# Tuning a minibinder against a MarR/EmrR family regulator

The target is EmrR, a MarR/EmrR family DNA-binding transcriptional regulator from Caudoviricetes, or possibly one domain of it. The site spans a helical face, where small side chains sit among lysines and arginines, and a neighbouring patch of strands.

Target sequence: MITITKPVFSDNAKKVLKHLQENQGKDETFKDIAKAVHLTDKATNCIITSSLVRKGYAVRELQPDGGTNFIRLTDEGMKVDPEITVTYTK

The binder has 63 residues, with two helices joined by a loop.

Starting design: MSEEEEKEEILEAMVEDELVLMYEEKVANEDGETTEEEAEEELEEFKEKYGEALYEFYRDILL

Predicted structure:
């Protein structure tokens, strides 16, 4: 019997998600978020894609200027515990 | 669903989850600008590059 338990979110993904959960309603680009959580712009944008948008926890809200995206949590993103784990049992 | 199909689904899920964690560690100190399309492409390239080796690693340990 092998049981493997892993966090769903990387340490940096947790920082980004917690920031968004604590600052709902703010108009933030990925660059604004990166500054607030002390990550690089690239790392932050990549995390938003790989851990949040692809998993359905966030969306990119395109602004009328056609070039600016604000990052918004979905309902699932507002509710998810950043500390959740996943367990695989064999 | 057969036992082999269940094991395969578990392996695929484990590989996917680990690839994301590894990718995010790789990019943690990278600088520069990236678009959302470029971020998507980099993730997929990362998965293509390391996915088979990671799958074989987990398969050997778990099965």
């Amino acid at each position: 019997m092998i049981t493997i338990t892993k966090p769903v979110f990387s340490d940096n993904a947790k920082k980004v998600l917690k920031h968004l959960q604590e600052n709902q309603g703010k108009d933030e680009t990925f660059k604004d978020i990166a500054k607030a959580v002390h990550l690089t712009d690239k790392a932050t944008n990549c995390i938003i894609t790989s851990s949040l948008v692809r998993k359905g926890y966030a969306v990119r809200e395109l602004q009328p200027d056609g070039g600016t995206n604000f990052i918004r949590l979905t309902d699932e993103g507002m509710k998810v515990d950043p500390e959740i784990t996943v367990t695989y049992t064999k | 669903m057969s036992e082999e199909e269940e094991k395969e689904e578990i392996l695929e899920a484990m590989v996917e989850d680990e690839l994301v964690l590894m990718y995010e560690e790789k990019v943690a100190n990278e600088d520069g600008e990236t678009t959302e399309e470029e971020a998507e492409e980099e993730l997929e390239e990362f998965k293509e590059k390391y996915g088979e080796a990671l799958y074989e690693f987990y398969r050997d340990i778990l099965l």

Everything said here about binding is deduced from computed structures, with no measurement behind it. Each variant is made from the current lead, meaning the best design so far, and compared with it.

## The helices and their footprint

The first variant combines Y23→F and E41→R. The binder's Y23, in helix 1, rests against target C46 and S50, while E41, in helix 2, has no lasting contact with the target. The result is a better predicted binder and becomes the current lead, carrying both mutations forward. F23 keeps the same partners, and R41 also stays off the interface. The ring seems sufficient here without its hydroxyl, but the gain could come from either mutation.

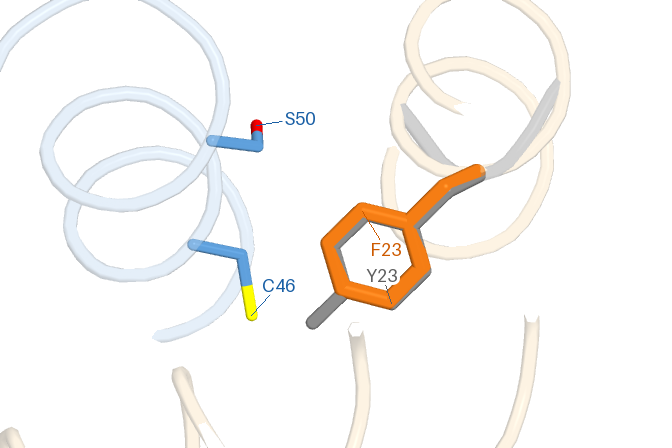
Y23→F beside target C46 and S50, with the old side chain in gray, the new one in orange and target residues in blue. The close-ups each come from a single predicted structure, whose polar contacts are dashed; some don't hold up in repeat predictions, and the text doesn't count them.

Next come I10→L and A39→R. The binder's I10, in helix 1, lies against target Y88, and A39, in helix 2, against target C46. This is a far poorer predicted binder and is dropped. It cannot be placed reliably on the target, so there are no new contacts to read. Arginine may be too large for the space beside C46, though the leucine could also be responsible.

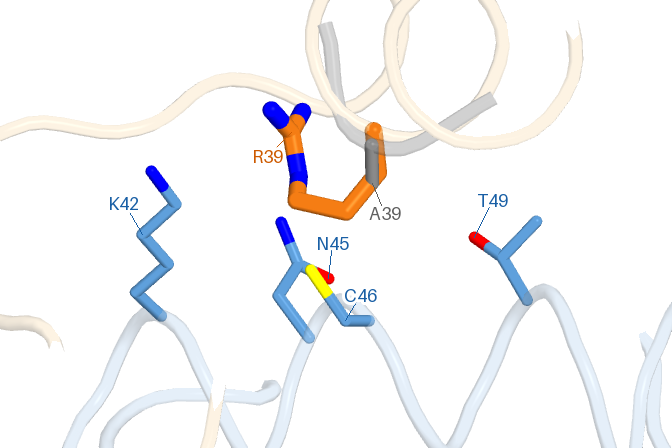
A39→R with target K42, N45, C46 and T49.

M14→L and E16→Y both alter helix 1, where M14 touches target Y88 and E16 forms a salt bridge with target R54. The variant is a comparable predicted binder, so the current lead stays. L14 reaches target I4, K6 and Y88, whereas Y16 only grazes S50, R54 and K55. Broader packing on the strands may offset the lost salt bridge.

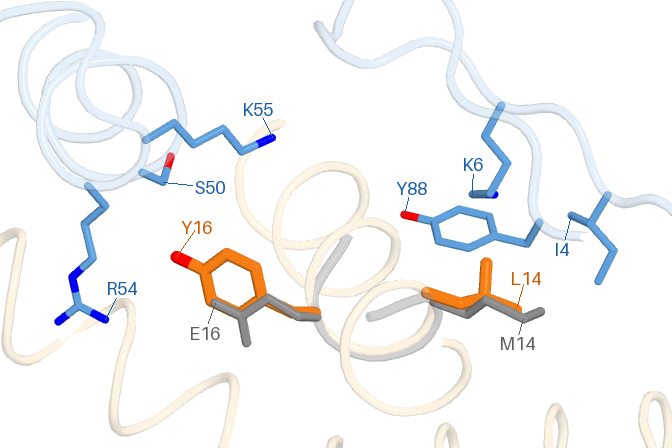
M14→L and E16→Y with target I4, K6, Y88, S50, R54 and K55.

Another variant pairs G32→A in the loop with L43→A in helix 2. G32 brushes target D41 and K42, and L43 sits against target S50. Predicted binding is about the same, and neither mutation is kept. A32 just reaches target K42, and A43 just reaches R54. The loop's contacts shift as well: binder D31 meets target T40 and binder T34 meets target F30, while binder E33 loses its salt bridge to target K31. These gains and losses may cancel.

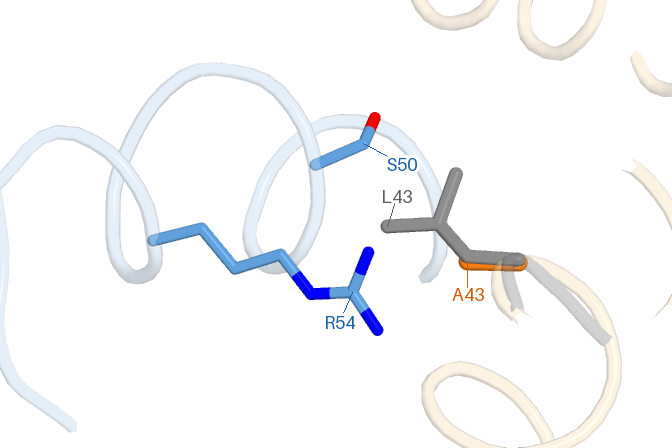
L43→A near target S50 and R54.

## The loop and the contacts on either side

T34→V changes a loop residue that lies against target K42 and N45 and hydrogen-bonds to N45 through the backbone. It gives a better predicted binder, and V34 joins the current lead. Valine retains the K42 packing and the N45 bond, and binder G32 gains a backbone-to-backbone hydrogen bond with target K42. Swapping a hydroxyl for a methyl preserves the branched shape, and plausibly seats the loop better against the lysine's nonpolar stem.

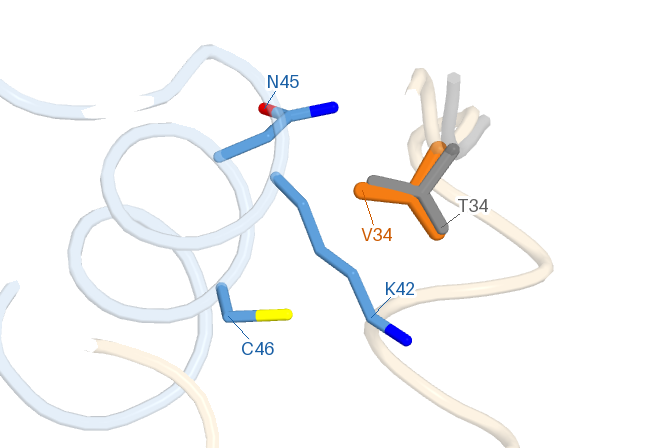
T34→V beside target K42, N45 and C46.

In helix 2, K47→R replaces a lysine that sits close to the like charge of target R54. The variant is a much poorer predicted binder, with no dependable bound arrangement. The bulkier charged group may be harder to accommodate beside R54, but the contacts don't explain so large an effect from so conservative a mutation.

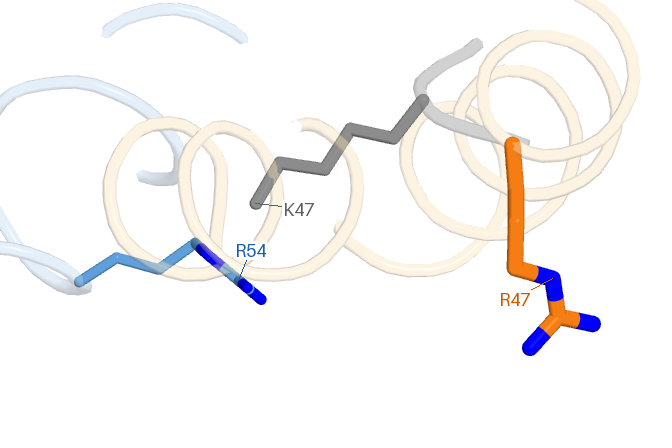
K47→R near target R54, with the variant laid onto the earlier design's pose.

V34→D puts a carboxylate where the binder's valine leans on target K42 and makes its backbone bond to N45. A poorer predicted binder results, so valine stays. D34 preserves both contacts but forms no salt bridge with the lysine. It probably pays a price for shedding water without getting a charge pair in return.

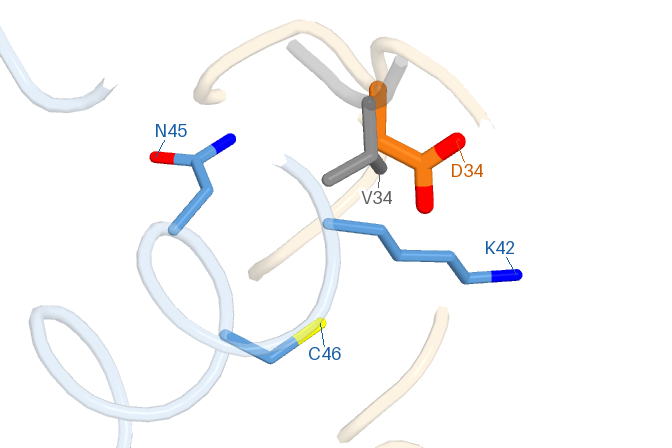
V34→D with target K42, N45 and C46.

I10→L now appears alongside T35→I. The binder's I10 contacts target Y88, and its loop residue T35 only skims target N45. This one is a far poorer predicted binder and has no trustworthy placement. Both variants containing I10→L behave this way, which suggests that isoleucine's shape matters against Y88, although the mutation is never tested alone.

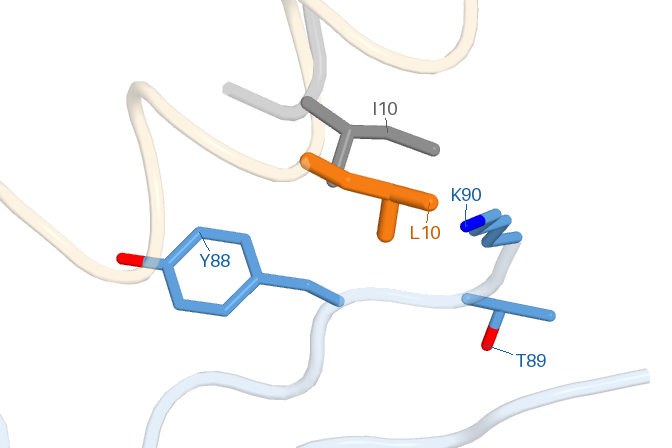
I10→L near target Y88, T89 and K90, with the variant overlaid on the earlier design's pose.

A39→T and K47→Y change helix 2 where A39 meets target C46 and K47 approaches target R54. The variant is neither a better nor a poorer predicted binder, and is not adopted. T39 fits against target N45, C46 and T49 and hydrogen-bonds to T49, while Y47 makes glancing contact with R54. The backbone bond between binder G32 and target K42 disappears, however, perhaps cancelling what the helix gains.

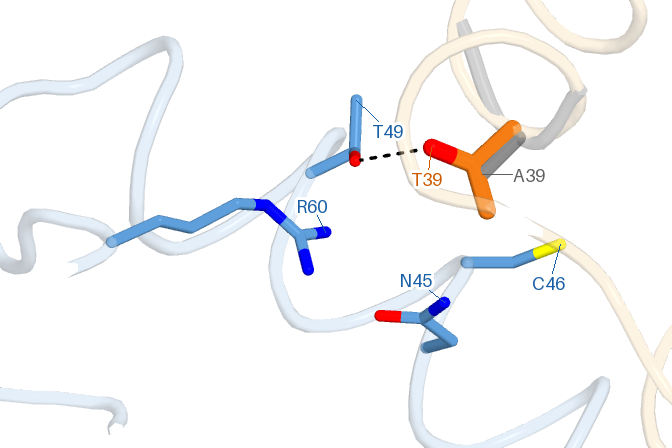
A39→T among target N45, C46, T49 and R60.

The next pair is E24→T and T35→K. From helix 1, E24 hydrogen-bonds to target S10, S50 and S51 and rests on I47, while T35 lightly touches target N45. The outcome is a much poorer predicted binder whose position on the target is uncertain. Threonine is probably too short to span those serines, though an extra lysine near this positively charged surface could contribute.

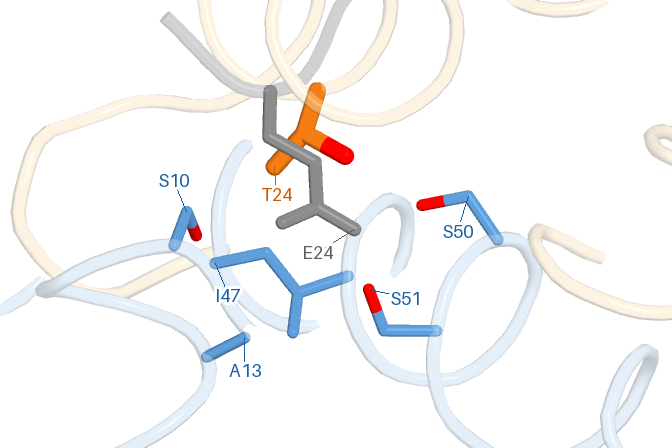
E24→T with target S10, I47, S50 and S51, shown with the variant laid onto the earlier design's pose.

## The charged rim around the loop and helix 2

E33→R reverses the charge of a loop residue that lies along target K31 and forms a salt bridge with it, while also sitting near target D41. This makes a poorer predicted binder. R33 finds no stable partner, not even the acidic D41. A likely reason is that a positive charge is unwelcome beside K31.

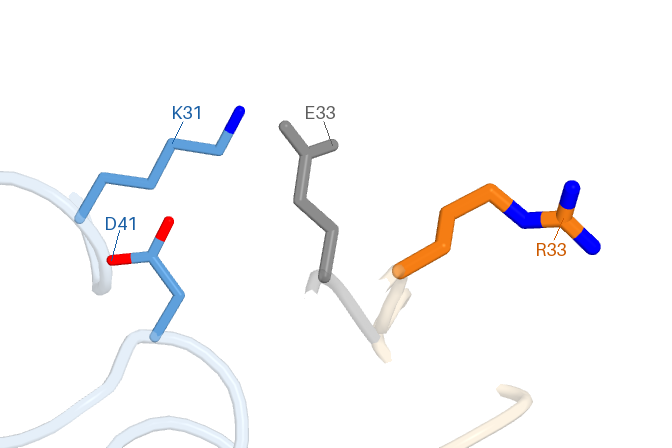
E33→R near target K31 and D41.

E36→K is a charge reversal in helix 2, where E36 nestles against target R60, pairs with its charge and hydrogen-bonds to target N69. The variant is a far poorer predicted binder, and the current lead stands. K36 holds no consistent contact with the target. Repulsion from R60 is a plausible cause, although this variant cannot separate that from the loss of the glutamate's bonds.

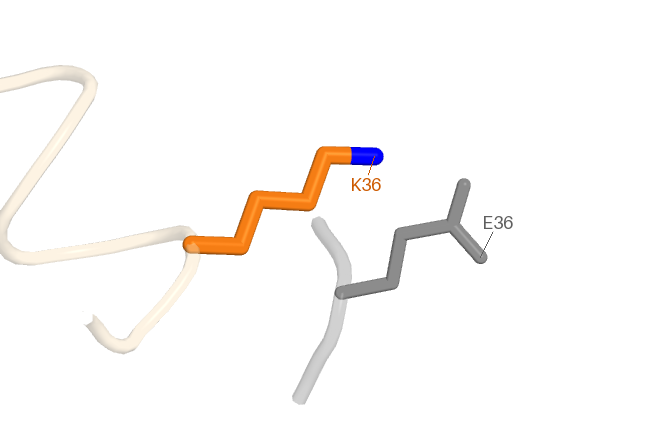
E36→K, with the old binder laid onto the new pose and no target residue close enough to be drawn.

E33→Y and L43→F introduce aromatic rings where E33 pairs with target K31 and L43 covers target S50 and R54. Together they yield a poorer predicted binder. Y33 lies on target F30 and K31, and F43 keeps the leucine's partners. The K31 salt bridge is gone, and target R54 trades its bridge with binder E44 for one with binder E16. Either ring could account for the decline.

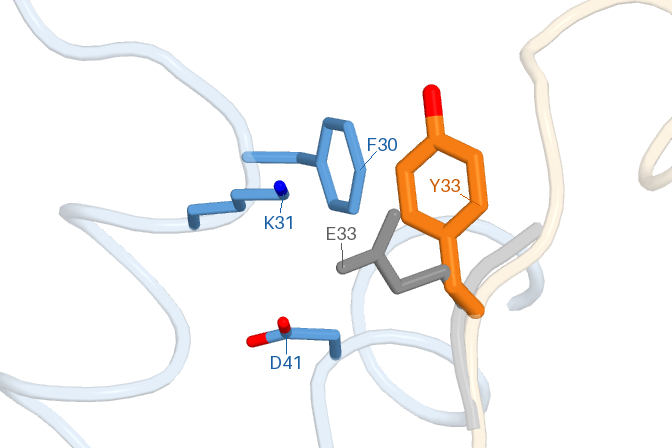
E33→Y beside target F30, K31 and D41.

E33→A simply trims away the side chain that pairs with target K31 and sits near D41. It is an equivalent predicted binder, and the current lead keeps E33. A33 has no persistent target contact, while binder A13 picks up a backbone hydrogen bond to target Y88. The salt bridge thus looks dispensable, perhaps because repulsion from D41 offsets it. The trouble with E33→R more likely comes from adding arginine than from losing glutamate.

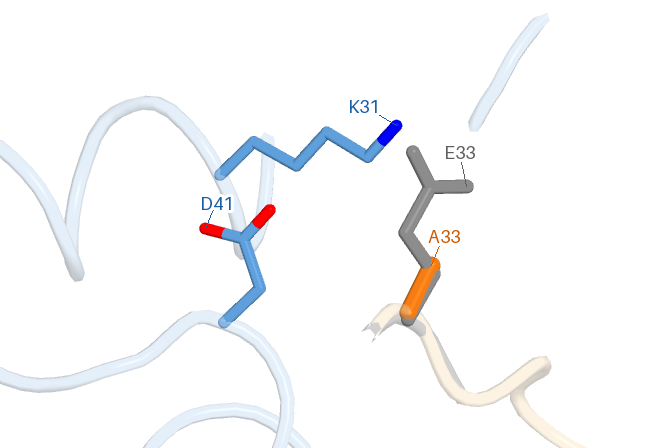
E33→A with target K31 and D41.

E33→S and V34→G shrink adjacent loop residues that contact target K31 and K42, respectively. The variant comes out as a poorer predicted binder. S33 touches target F30, and G34 keeps the backbone bond to N45 but loses the K42 packing. Since position 33 tolerates alanine, suspicion falls on the glycine, which may also loosen the loop, but its effect is not isolated.

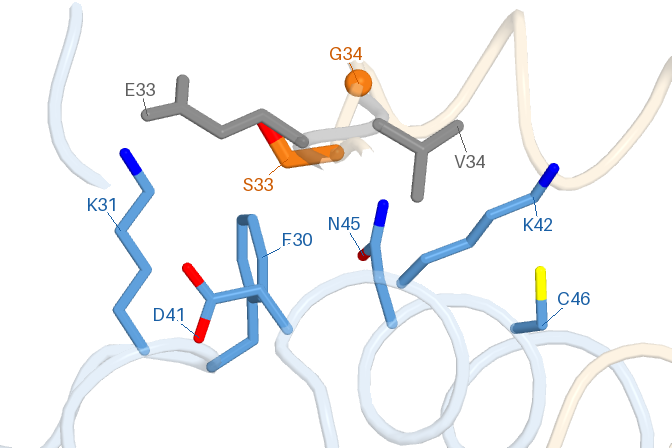
E33→S and V34→G with target F30, K31, K42 and N45.

G32→Y and L62→S affect distant parts of the binder. G32 makes the backbone-to-backbone bond with target K42, and L62, at the end of helix 2, leans on target K90. This is a much poorer predicted binder. Y32 lies against K42 without that bond, S62 hardly reaches K90, and binder D31 gains contact with target T40. The loop may need glycine's backbone freedom, the helix end may need its hydrophobic contact, or both.

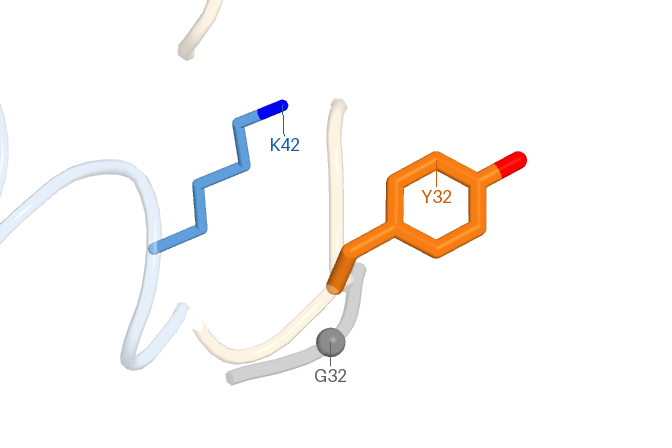
G32→Y beside target K42.

L43→A returns on its own, shortening the side chain that covers target S50 and R54. It produces a poorer predicted binder. A43 has only a faint contact with R54, so the leucine's packing appears useful. The neutral result earlier includes G32→A and has threonine at position 34, and either difference might mask the cost.

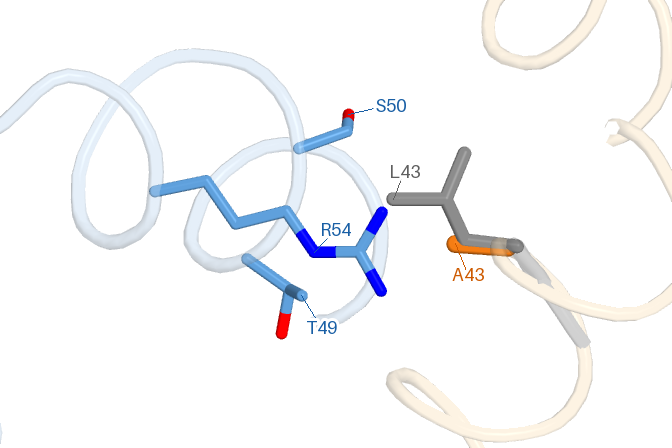
L43→A with target T49, S50 and R54.

E33→Y is then combined with V34→F, replacing the loop's partners for target K31 and K42. The variant is a far poorer predicted binder. Y33 again lies on target F30 and K31, and F34 contacts K42 and C46 while keeping the backbone bond to N45. Binder E42, however, loses its salt bridge to target K42. Added bulk may disturb the lysine's position, though the two rings' effects cannot be separated.

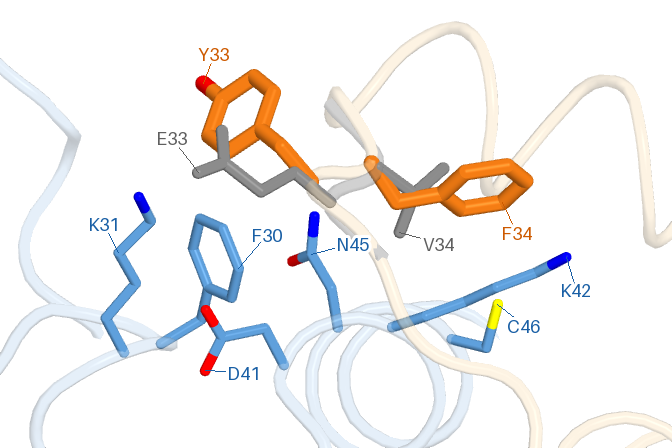
V34→F and E33→Y among target F30, K31, K42, N45 and C46.

E36→A and I61→L sit at opposite ends of helix 2. E36 has its packing and salt bridge with target R60 and its hydrogen bond to N69, while I61 has no regular target contact. The result is a better predicted binder and becomes the current lead. A36 still touches R60, L61 grazes target I2, and binder E40 now rests against target R54. Alanine and leucine both favor helices, which may help, but neither can take sole credit. The R60 salt bridge is evidently optional here, so E36→K probably suffers from the lysine itself.

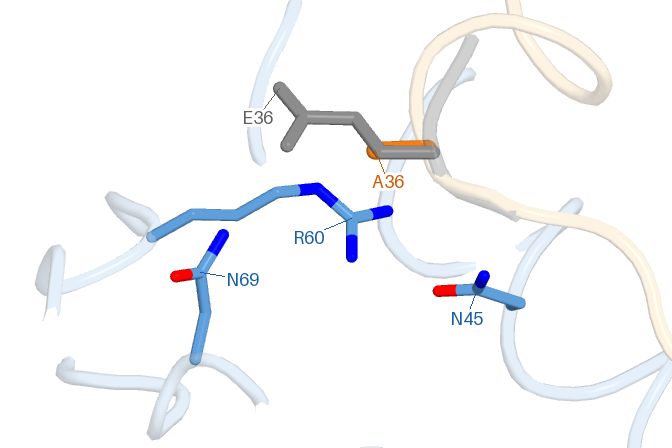
E36→A near target N45, R60 and N69.

## The whole interface

That last variant is the best design overall and a far better predicted binder than the start, with a confidently modelled interface. It carries Y23→F, T34→V, E36→A, E41→R and I61→L.

Final design: MSEEEEKEEILEAMVEDELVLMFEEKVANEDGEVTAEEAERELEEFKEKYGEALYEFYRDLLL

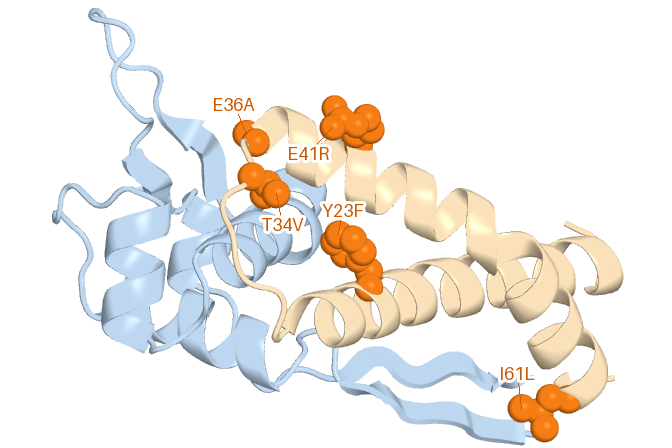
The final complex, with the target in pale blue, the binder in pale orange and the side chains that differ from the start as orange spheres.

On the target's strands, the predictions favor hydrophobic cover, with binder I10 and M14 against target Y88 and binder L62 against target I2 and K90. On the helical face, they favor an aromatic ring at binder position 23 over target C46 and S50, a glutamate at 24 that reaches target S10, S50 and S51, a small residue at 39 and leucine at 43. Most of these preferences rest on paired mutations and are tentative.

In the loop, the favored arrangement is glycine at 32 and a compact, nonpolar valine at 34, holding target K42 and N45 through packing and backbone bonds. Binder E30 and E42 pair with target K42, and binder E40 and E44 with target R54, yet not every salt bridge is needed: positions 33 and 36 both accept alanine.

The predictions argue against positive charge at binder position 33 or 36, arginine at 47 and aspartate at 34. With less certainty, they also discourage leucine at 10, a shortened side chain at 24, glycine at 34 and bulky rings in the loop.